# Minibinder design against a YwqK family antitoxin

The target is a toxin-antitoxin system YwqK family antitoxin from Cytophagales.

Target sequence: MLAAALAACQAPRGPVGFWSRNRLDAQQERHGPWRAYFDSAATKLASRGHYRHGRPRGHWRYYAYQGQLDHDDRYRSGGLMLVRHFHANGQVARQGQAHLESDSAVVQYYWFGRWLLYDTIGREIGWELYDKGYRMAQGKGATNVSHKPRSSRQGSK

Starting binder: MSKKKLTQEAEQVIQFLRSFLGELHSIEIKPESTKEISAEQLSKNTIKRIVEISAKVKGSDGKIKPLKARLHVELDKKTGEYKILKQEIL

Here is the predicted structure of the unmutated complex.
């Protein structure tokens, strides 16, 4: 358990293709395509994405040691992240929004807004509402929680 | 500059914690709490560092917990390559 998790977090630098050398810009900050591996031979991909002048940008994918996609992030402006966590079979398990707020005093990552939860075959099984990482509300089934008739909720899959 | 690099290091630790500890709903790191525990010259161009970072995390149980982590890092001074050799939770 712990040993496998620790091994999964190792990220060696490896030569992969024309732009996968994990380059730095003139300010010694990561820039361009970026890949990290669990092994020094660069045969077990751990993560991939892009940096722009030291900041992660675009779509970042993170893999389990066994090779399946574990979670991914899509960076937006203002520190907004669209985040998905996956079941081992590749179906989405949870998805929602997070912030990555950074200044010299504090760096914070937290869930906010509505998060949707799914079973291993893609059916929505619940939702949670977050404010700065605190769960403020939750429910089962679809996210429509109005006082509508029960038949309308049962009619949706 | 120095503050910017400490911030970027803290962001990397956040990504490590998100992968290592599973689903985390919040993580907070004060970059100035980062400590170099040791530095050892492994060869002419290679330095091994151990860096300790303190965080506050919240997972599925909803409780904020303090946590310390150590990153064992190898830096190649000639190429600038950076490898995380070991990551451990204290």
């Amino acid at each position: 358990m712990l040993a496998a998790a620790l091994a999964a977090c190792q990220a060696p630098r490896g030569p992969v293709g024309f732009w996968s050398r994990n380059r730095l810009d003139a300010q010694q900050e990561r820039h361009g395509p970026w890949r990290a591996y669990f092994d020094s031979a660069a045969t077990k991909l751990a993560s991939r994405g892009h940096y722009r002048h030291g900041r992660p940008r675009g779509h970042w994918r993170y893999y389990a040691y066994q090779g399946q996609l574990d979670h991914d992030d899509r960076y937006r402006s203002g520190g907004l992240m669209l985040v998905r966590h996956f079941h081992a079979n590749g179906q989405v398990a949870r998805q929602g929004q997070a912030h990555l707020e950074s200044d010299s005093a504090v760096v914070q990552y937290y869930w906010f807004g509505r998060w949707l939860l799914y079973d291993t075959i893609g059916r929505e099984i619940g939702w949670e509402l977050y404010d700065k990482g605190y769960r403020m509300a939750q429910g089962k089934g679809a996210t429509n929680v109005s006082h509508k008739p029960r038949s309308s909720r049962q009619g949706s899959k | 500059m120095s503050k910017k690099k400490l911030t970027q290091e803290a962001e990397q630790v956040i990504q490590f914690l998100r992968s290592f500890l599973g689903e985390l709903h919040s993580i907070e790191i004060k970059p100035e709490s980062t400590k170099e525990i040791s530095a050892e010259q492994l060869s002419k161009n290679t330095i091994k560092r151990i860096v300790e970072i303190s965080a506050k995390v919240k997972g599925s149980d909803g409780k904020i917990k303090p946590l310390k982590a150590r990153l064992h890092v190898e830096l190649d001074k000639k190429t600038g390559e950076y490898k995380i050799l070991k990551q451990e939770i204290l």

Every structure here is computed, and every gain, loss or neutral effect is an estimate rather than a measurement.

## Round 1: I64Y, E81W, Y82E

Together, I64Y, E81W and Y82E are expected to hurt badly, so the starting binder remains the current lead. Binder W81 finds target R13, G14 and P15, but the pose shifts and binder P31 leaves target V106 and V107. No single replacement can be blamed.

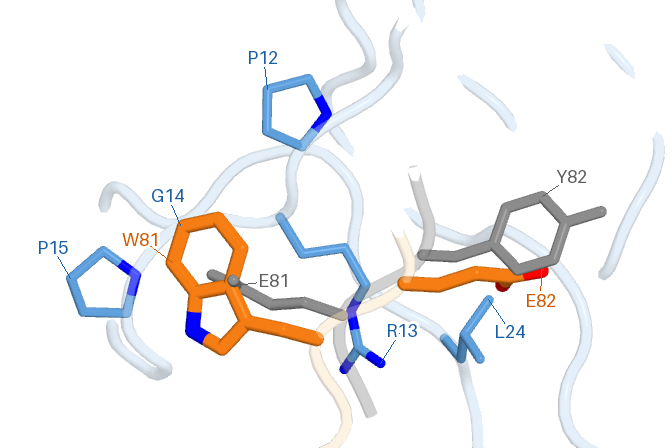
E81W and Y82E near target R13, G14 and P15, the old binder overlaid on the new pose, with old side chains gray, new ones orange and target residues blue. In every panel, a dashed line is a polar contact in that particular model; the discussion ignores those that don't recur across predictions.

## Round 2: K83Q

K83Q has no appreciable predicted effect and is not kept. The lysine only grazes target S40, and the glutamine only grazes target A11, P12 and R13.

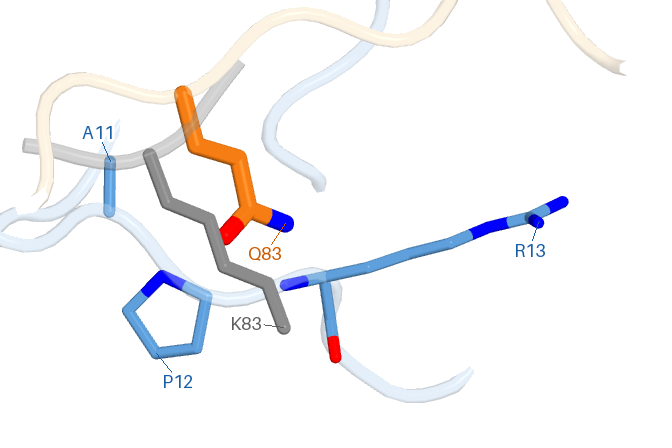
K83Q near target A11, P12 and R13, with the old binder overlaid on the new pose.

## Round 3: L24I

L24I is expected to leave affinity about the same, and the lead stands. This loop residue hydrogen-bonds to target W111 through its backbone, which isoleucine also does.

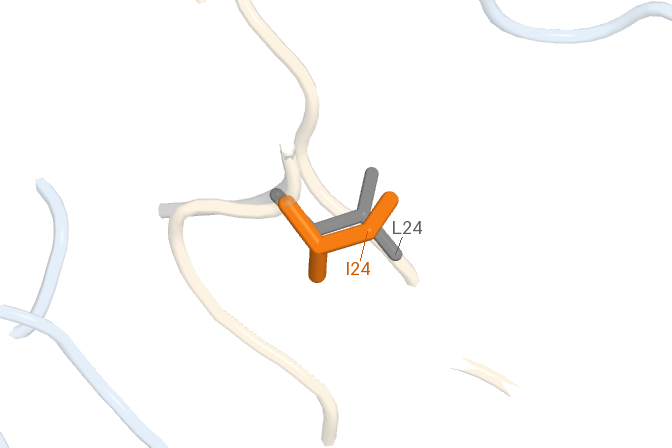
L24I, with no target residue near enough to draw.

## Round 4: A10V, F16L, K58P

With A10V, F16L and K58P, predicted binding hardly moves, and none is retained. In the first helix, valine rests on target V107 as alanine did, while position 16 has no lasting contact. Proline gives up target G133 and Y134, though binder I64 now reaches Y134.

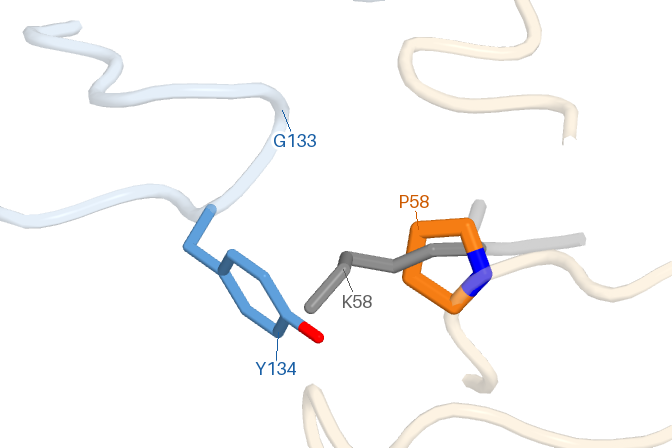
K58P beside target G133 and Y134.

## Round 5: I64L

The predicted effect of I64L is neutral, so isoleucine stays. This binder loop loses only a faint touch on target Y134.

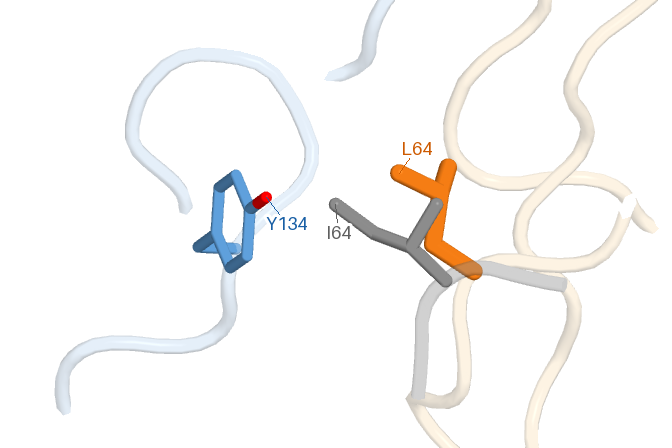
I64L near target Y134.

## Round 6: S26D

S26D is expected neither to help nor to hurt, and is set aside. On the binder's first strand, packing against target Y110 gives way to a hydrogen bond with target Q108, possibly an even trade.

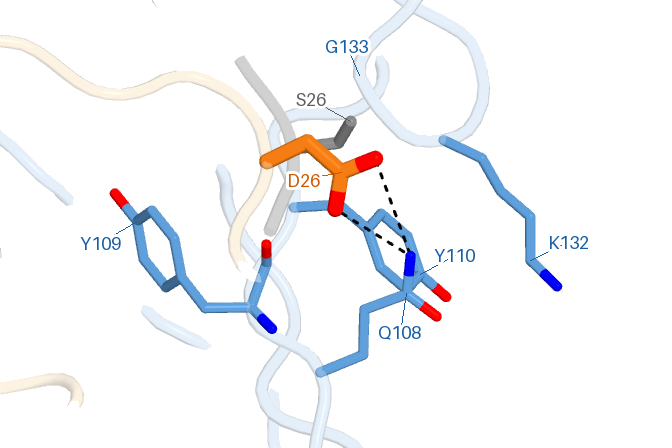
S26D beside target Q108, Y109 and Y110.

## Round 7: K5G, E11R, P31V

K5G, E11R and P31V are predicted to destabilize the complex greatly and are dropped. Binder R11 keeps the hydrogen bond to target S102 but brings its positive charge near target R55. Binder V31 swaps proline's packing on target S104, V106 and V107 for backbone pairing with A105. Repulsion, lost packing and a helix-weakening glycine could all contribute.

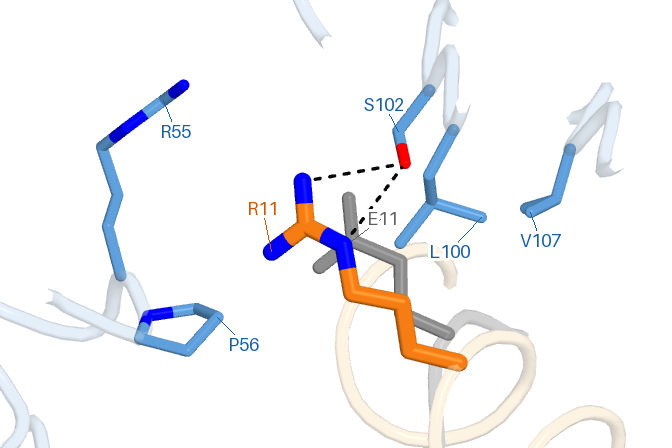
E11R among target R55, L100 and S102.

## Round 8: R18N, L24K, H25L

By the model, R18N, L24K and H25L make binding far less likely, and the lead is unchanged. In the lead, binder R18 forms a salt bridge with target D73, while binder L24 and H25 hydrogen-bond to target W111. The variant has no reliable pose, so which contacts fail is unknown.

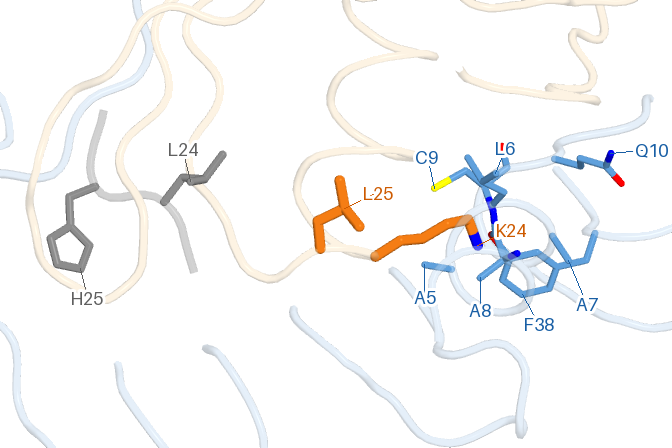
L24K and H25L overlaid on the earlier pose, near target residues A5 to Q10 and F38.

## Round 9: I14Y

I14Y is expected to enhance affinity and becomes the current lead. Isoleucine, on the first helix, lay against target V107, Q108 and Y109. Tyrosine keeps V107 and Y109, reaches target L100 and hydrogen-bonds to target Y75. Its ring and hydroxyl appear to suit a hydrophobic patch with a polar partner at the edge.

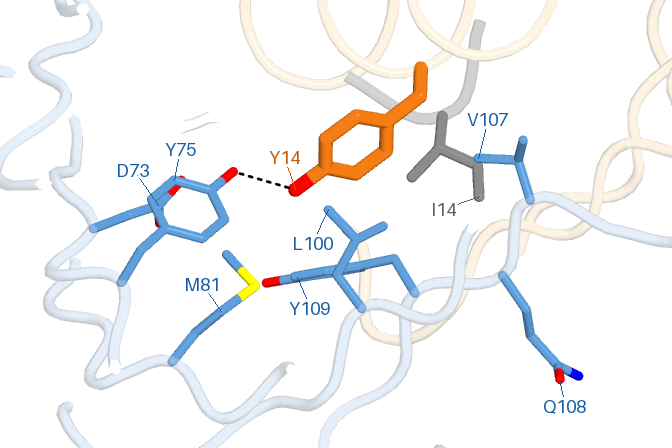
I14Y among target Y75, L100, V107 and Y109.

## Round 10: Q8K, R18N, I27A

The predicted effect of Q8K, R18N and I27A is strongly negative, and they are discarded. In a different pose, binder K8 gains a salt bridge to target E29, but binder N18 loses the one to D73. Binder N18 and A27 also both stop packing on target Y109, perhaps because they are too short.

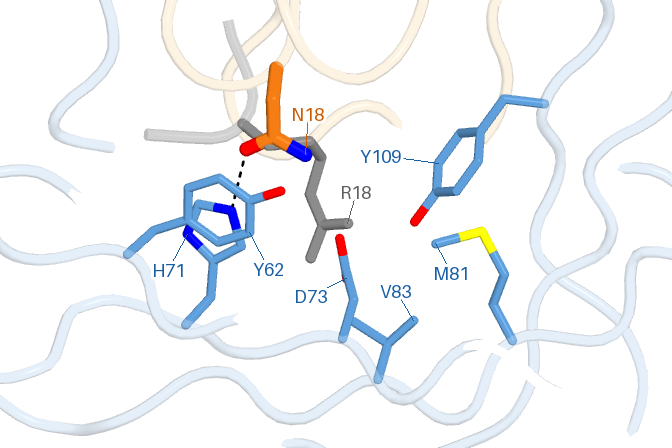
R18N near target Y62, H71, D73 and Y109.

## Round 11: S19I

S19I leaves predicted affinity roughly level and is not adopted. This helix position exchanges a hydrogen bond to target S47 for packing on target F38, A46, S47 and Y62, so broader contact need not bring a gain.

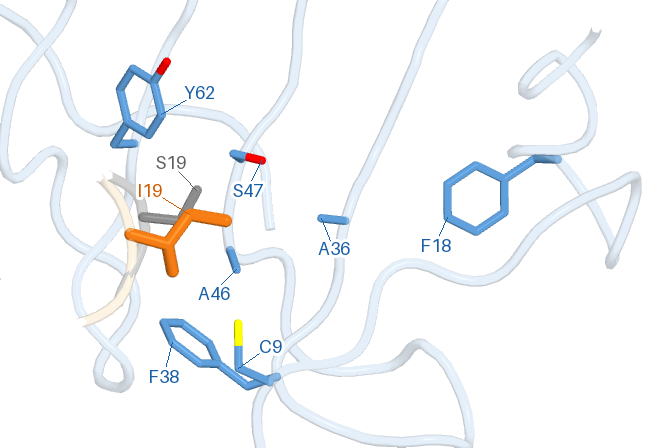
S19I against target F38, A46, S47 and Y62.

## Round 12: L85M

L85M makes little predicted difference, and leucine stays. Both side chains, on the binder's last strand, merely brush target V16.

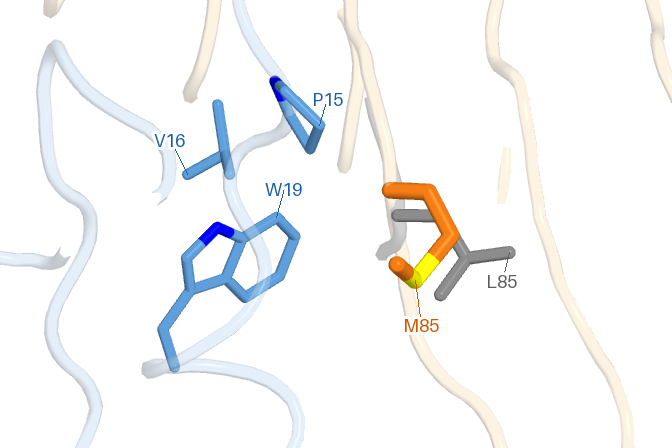
L85M near target P15, V16 and W19.

## Round 13: L21F, E23D, I27R

L21F, E23D and I27R are expected to reduce affinity sharply, so the lead holds. Binder F21 makes no stable contact, and the shorter D23 loses the salt bridge to target R94. Binder R27 still pairs with the backbone of target Y109 but no longer packs against it, suggesting that a charged side chain fits poorly there.

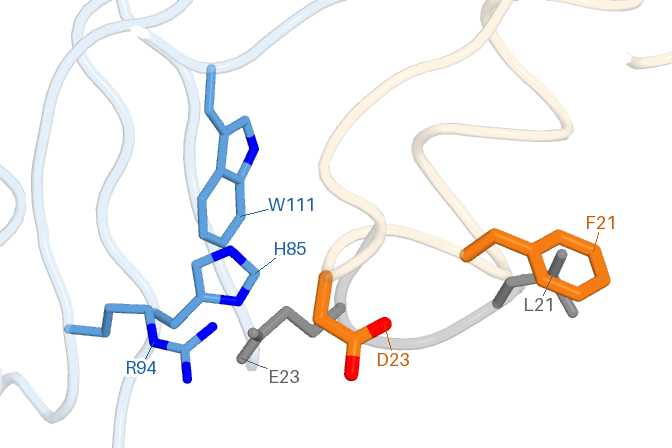
E23D and L21F, with target H85, R94 and W111.

## Round 14: Y14K, I27L, Y82E

A large destabilization is predicted for Y14K, I27L and Y82E, which are not carried forward. Binder K14 retains target Y75, L100 and V107 but loses Y109, whereas binder L27 preserves isoleucine's contacts. Position 82 remains marginal. Losing the ring at 14 may matter, although Y82E was also part of round 1's steep decline.

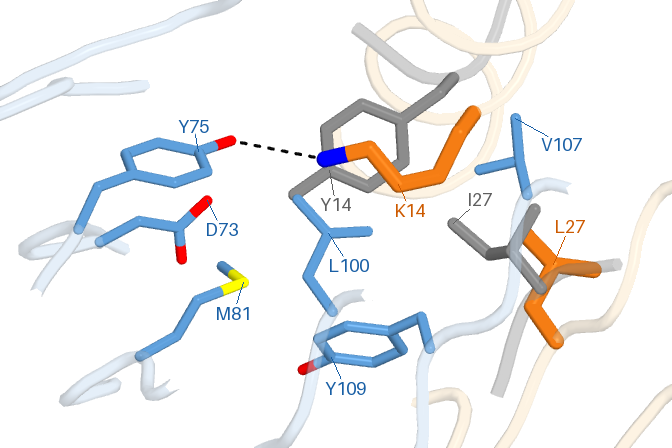
Y14K and I27L near target Y75, L100, V107 and Y109.

## Round 15: E23D, H25T, E81K

E23D, H25T and E81K are about neutral in the model, and the lead is unchanged. Binder D23 trades the salt bridge with target R94 for a hydrogen bond to H85, so that bridge seems dispensable here. Binder T25 keeps its backbone pairing with target W111 and adds a bond to the G133 backbone. Binder K81 finds no steady partner.

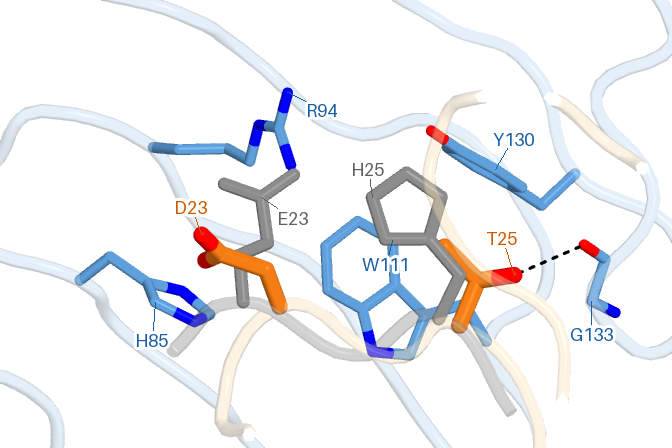
H25T and E23D near target H85, R94, W111 and G133.

## Round 16: E28G

E28G is expected to hurt severely and is left behind. The glutamate only skims target V106, V107 and Q108, and the variant has no dependable pose, so contacts do not explain the loss. Glycine may loosen the binder's first strand, whose neighboring residues pair with the target backbone.

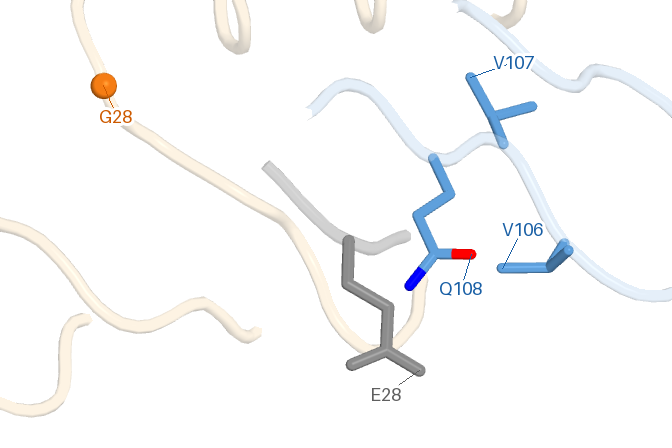
E28G overlaid on the earlier pose, beside target V106, V107 and Q108.

## Round 17: K3R, A10S, E81Y

K3R, A10S and E81Y are predicted to reduce affinity and are not kept. Binder R3 hydrogen-bonds to the backbone of target S104, and binder Y81 meets target F18. Binder S10 largely loses target V107, a nonpolar neighbor that plausibly prefers alanine or valine.

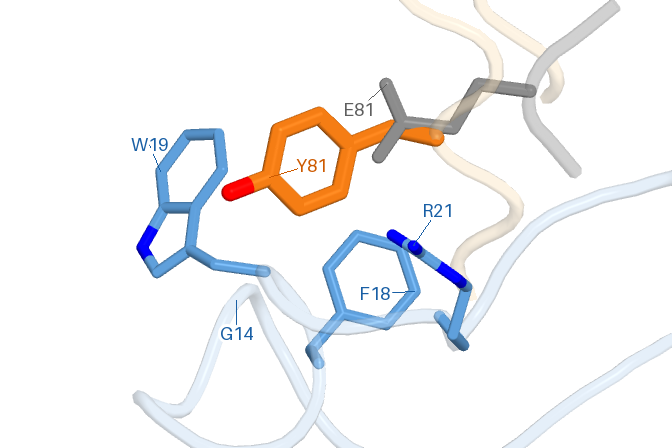
E81Y near target F18, W19 and R21.

## Round 18: E11L, Q15H, E81K

E11L, Q15H and E81K are expected to help, and this variant becomes the current lead. Binder L11 gives up a hydrogen bond to target S102 but still packs on S102 and V107. Binder H15 keeps glutamine's contacts with target W60 and Y62, adding packing and a hydrogen bond with Y51. Binder K81 now bonds to the backbone of target F18 and R21, unlike in round 15. Any of the three may contribute.

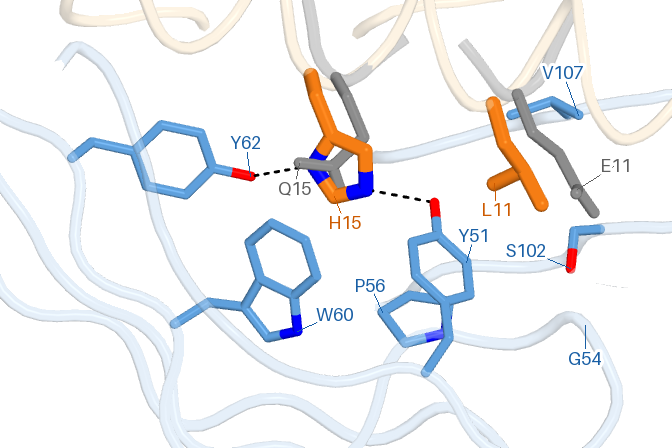
E11L and Q15H among target Y51, W60, Y62, S102 and V107.

## The resulting design

The best design carries E11L, I14Y, Q15H and E81K. It is predicted to bind far better than the starting binder, with a confidently modelled interface.

Final binder: MSKKKLTQEALQVYHFLRSFLGELHSIEIKPESTKEISAEQLSKNTIKRIVEISAKVKGSDGKIKPLKARLHVELDKKTGKYKILKQEIL

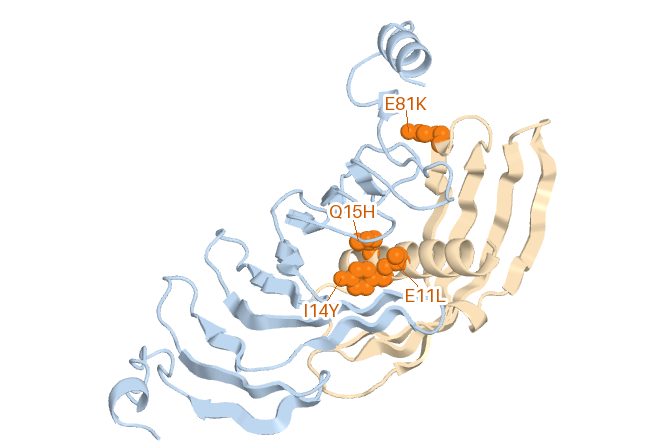
The final complex, with the target pale blue, the binder pale orange and side chains that differ from the start as orange spheres.

## What this target wants

The predictions favor an intact binder strand, with positions 25, 27 and 29 pairing through their backbones with target W111, Y109 and V107. Isoleucine at 27 also covers Y109; every variant changing it fared much worse, though always alongside other replacements.

On the first helix, they favor tyrosine at 14, the only gain isolated to one replacement, for packing plus a hydrogen bond to target Y75. Less directly, they support small nonpolar residues at 10 and leucine at 11 against target V107, histidine at 15 among the target's aromatics, and arginine at 18 to reach target D73. Binder residues 79 to 82 add backbone-mediated bonds around target F18 to L24.

The clearest thing to avoid is glycine at binder position 28. Arginine at 11, asparagine at 18 and glutamate at 82 are suspect, but were tested only in combinations.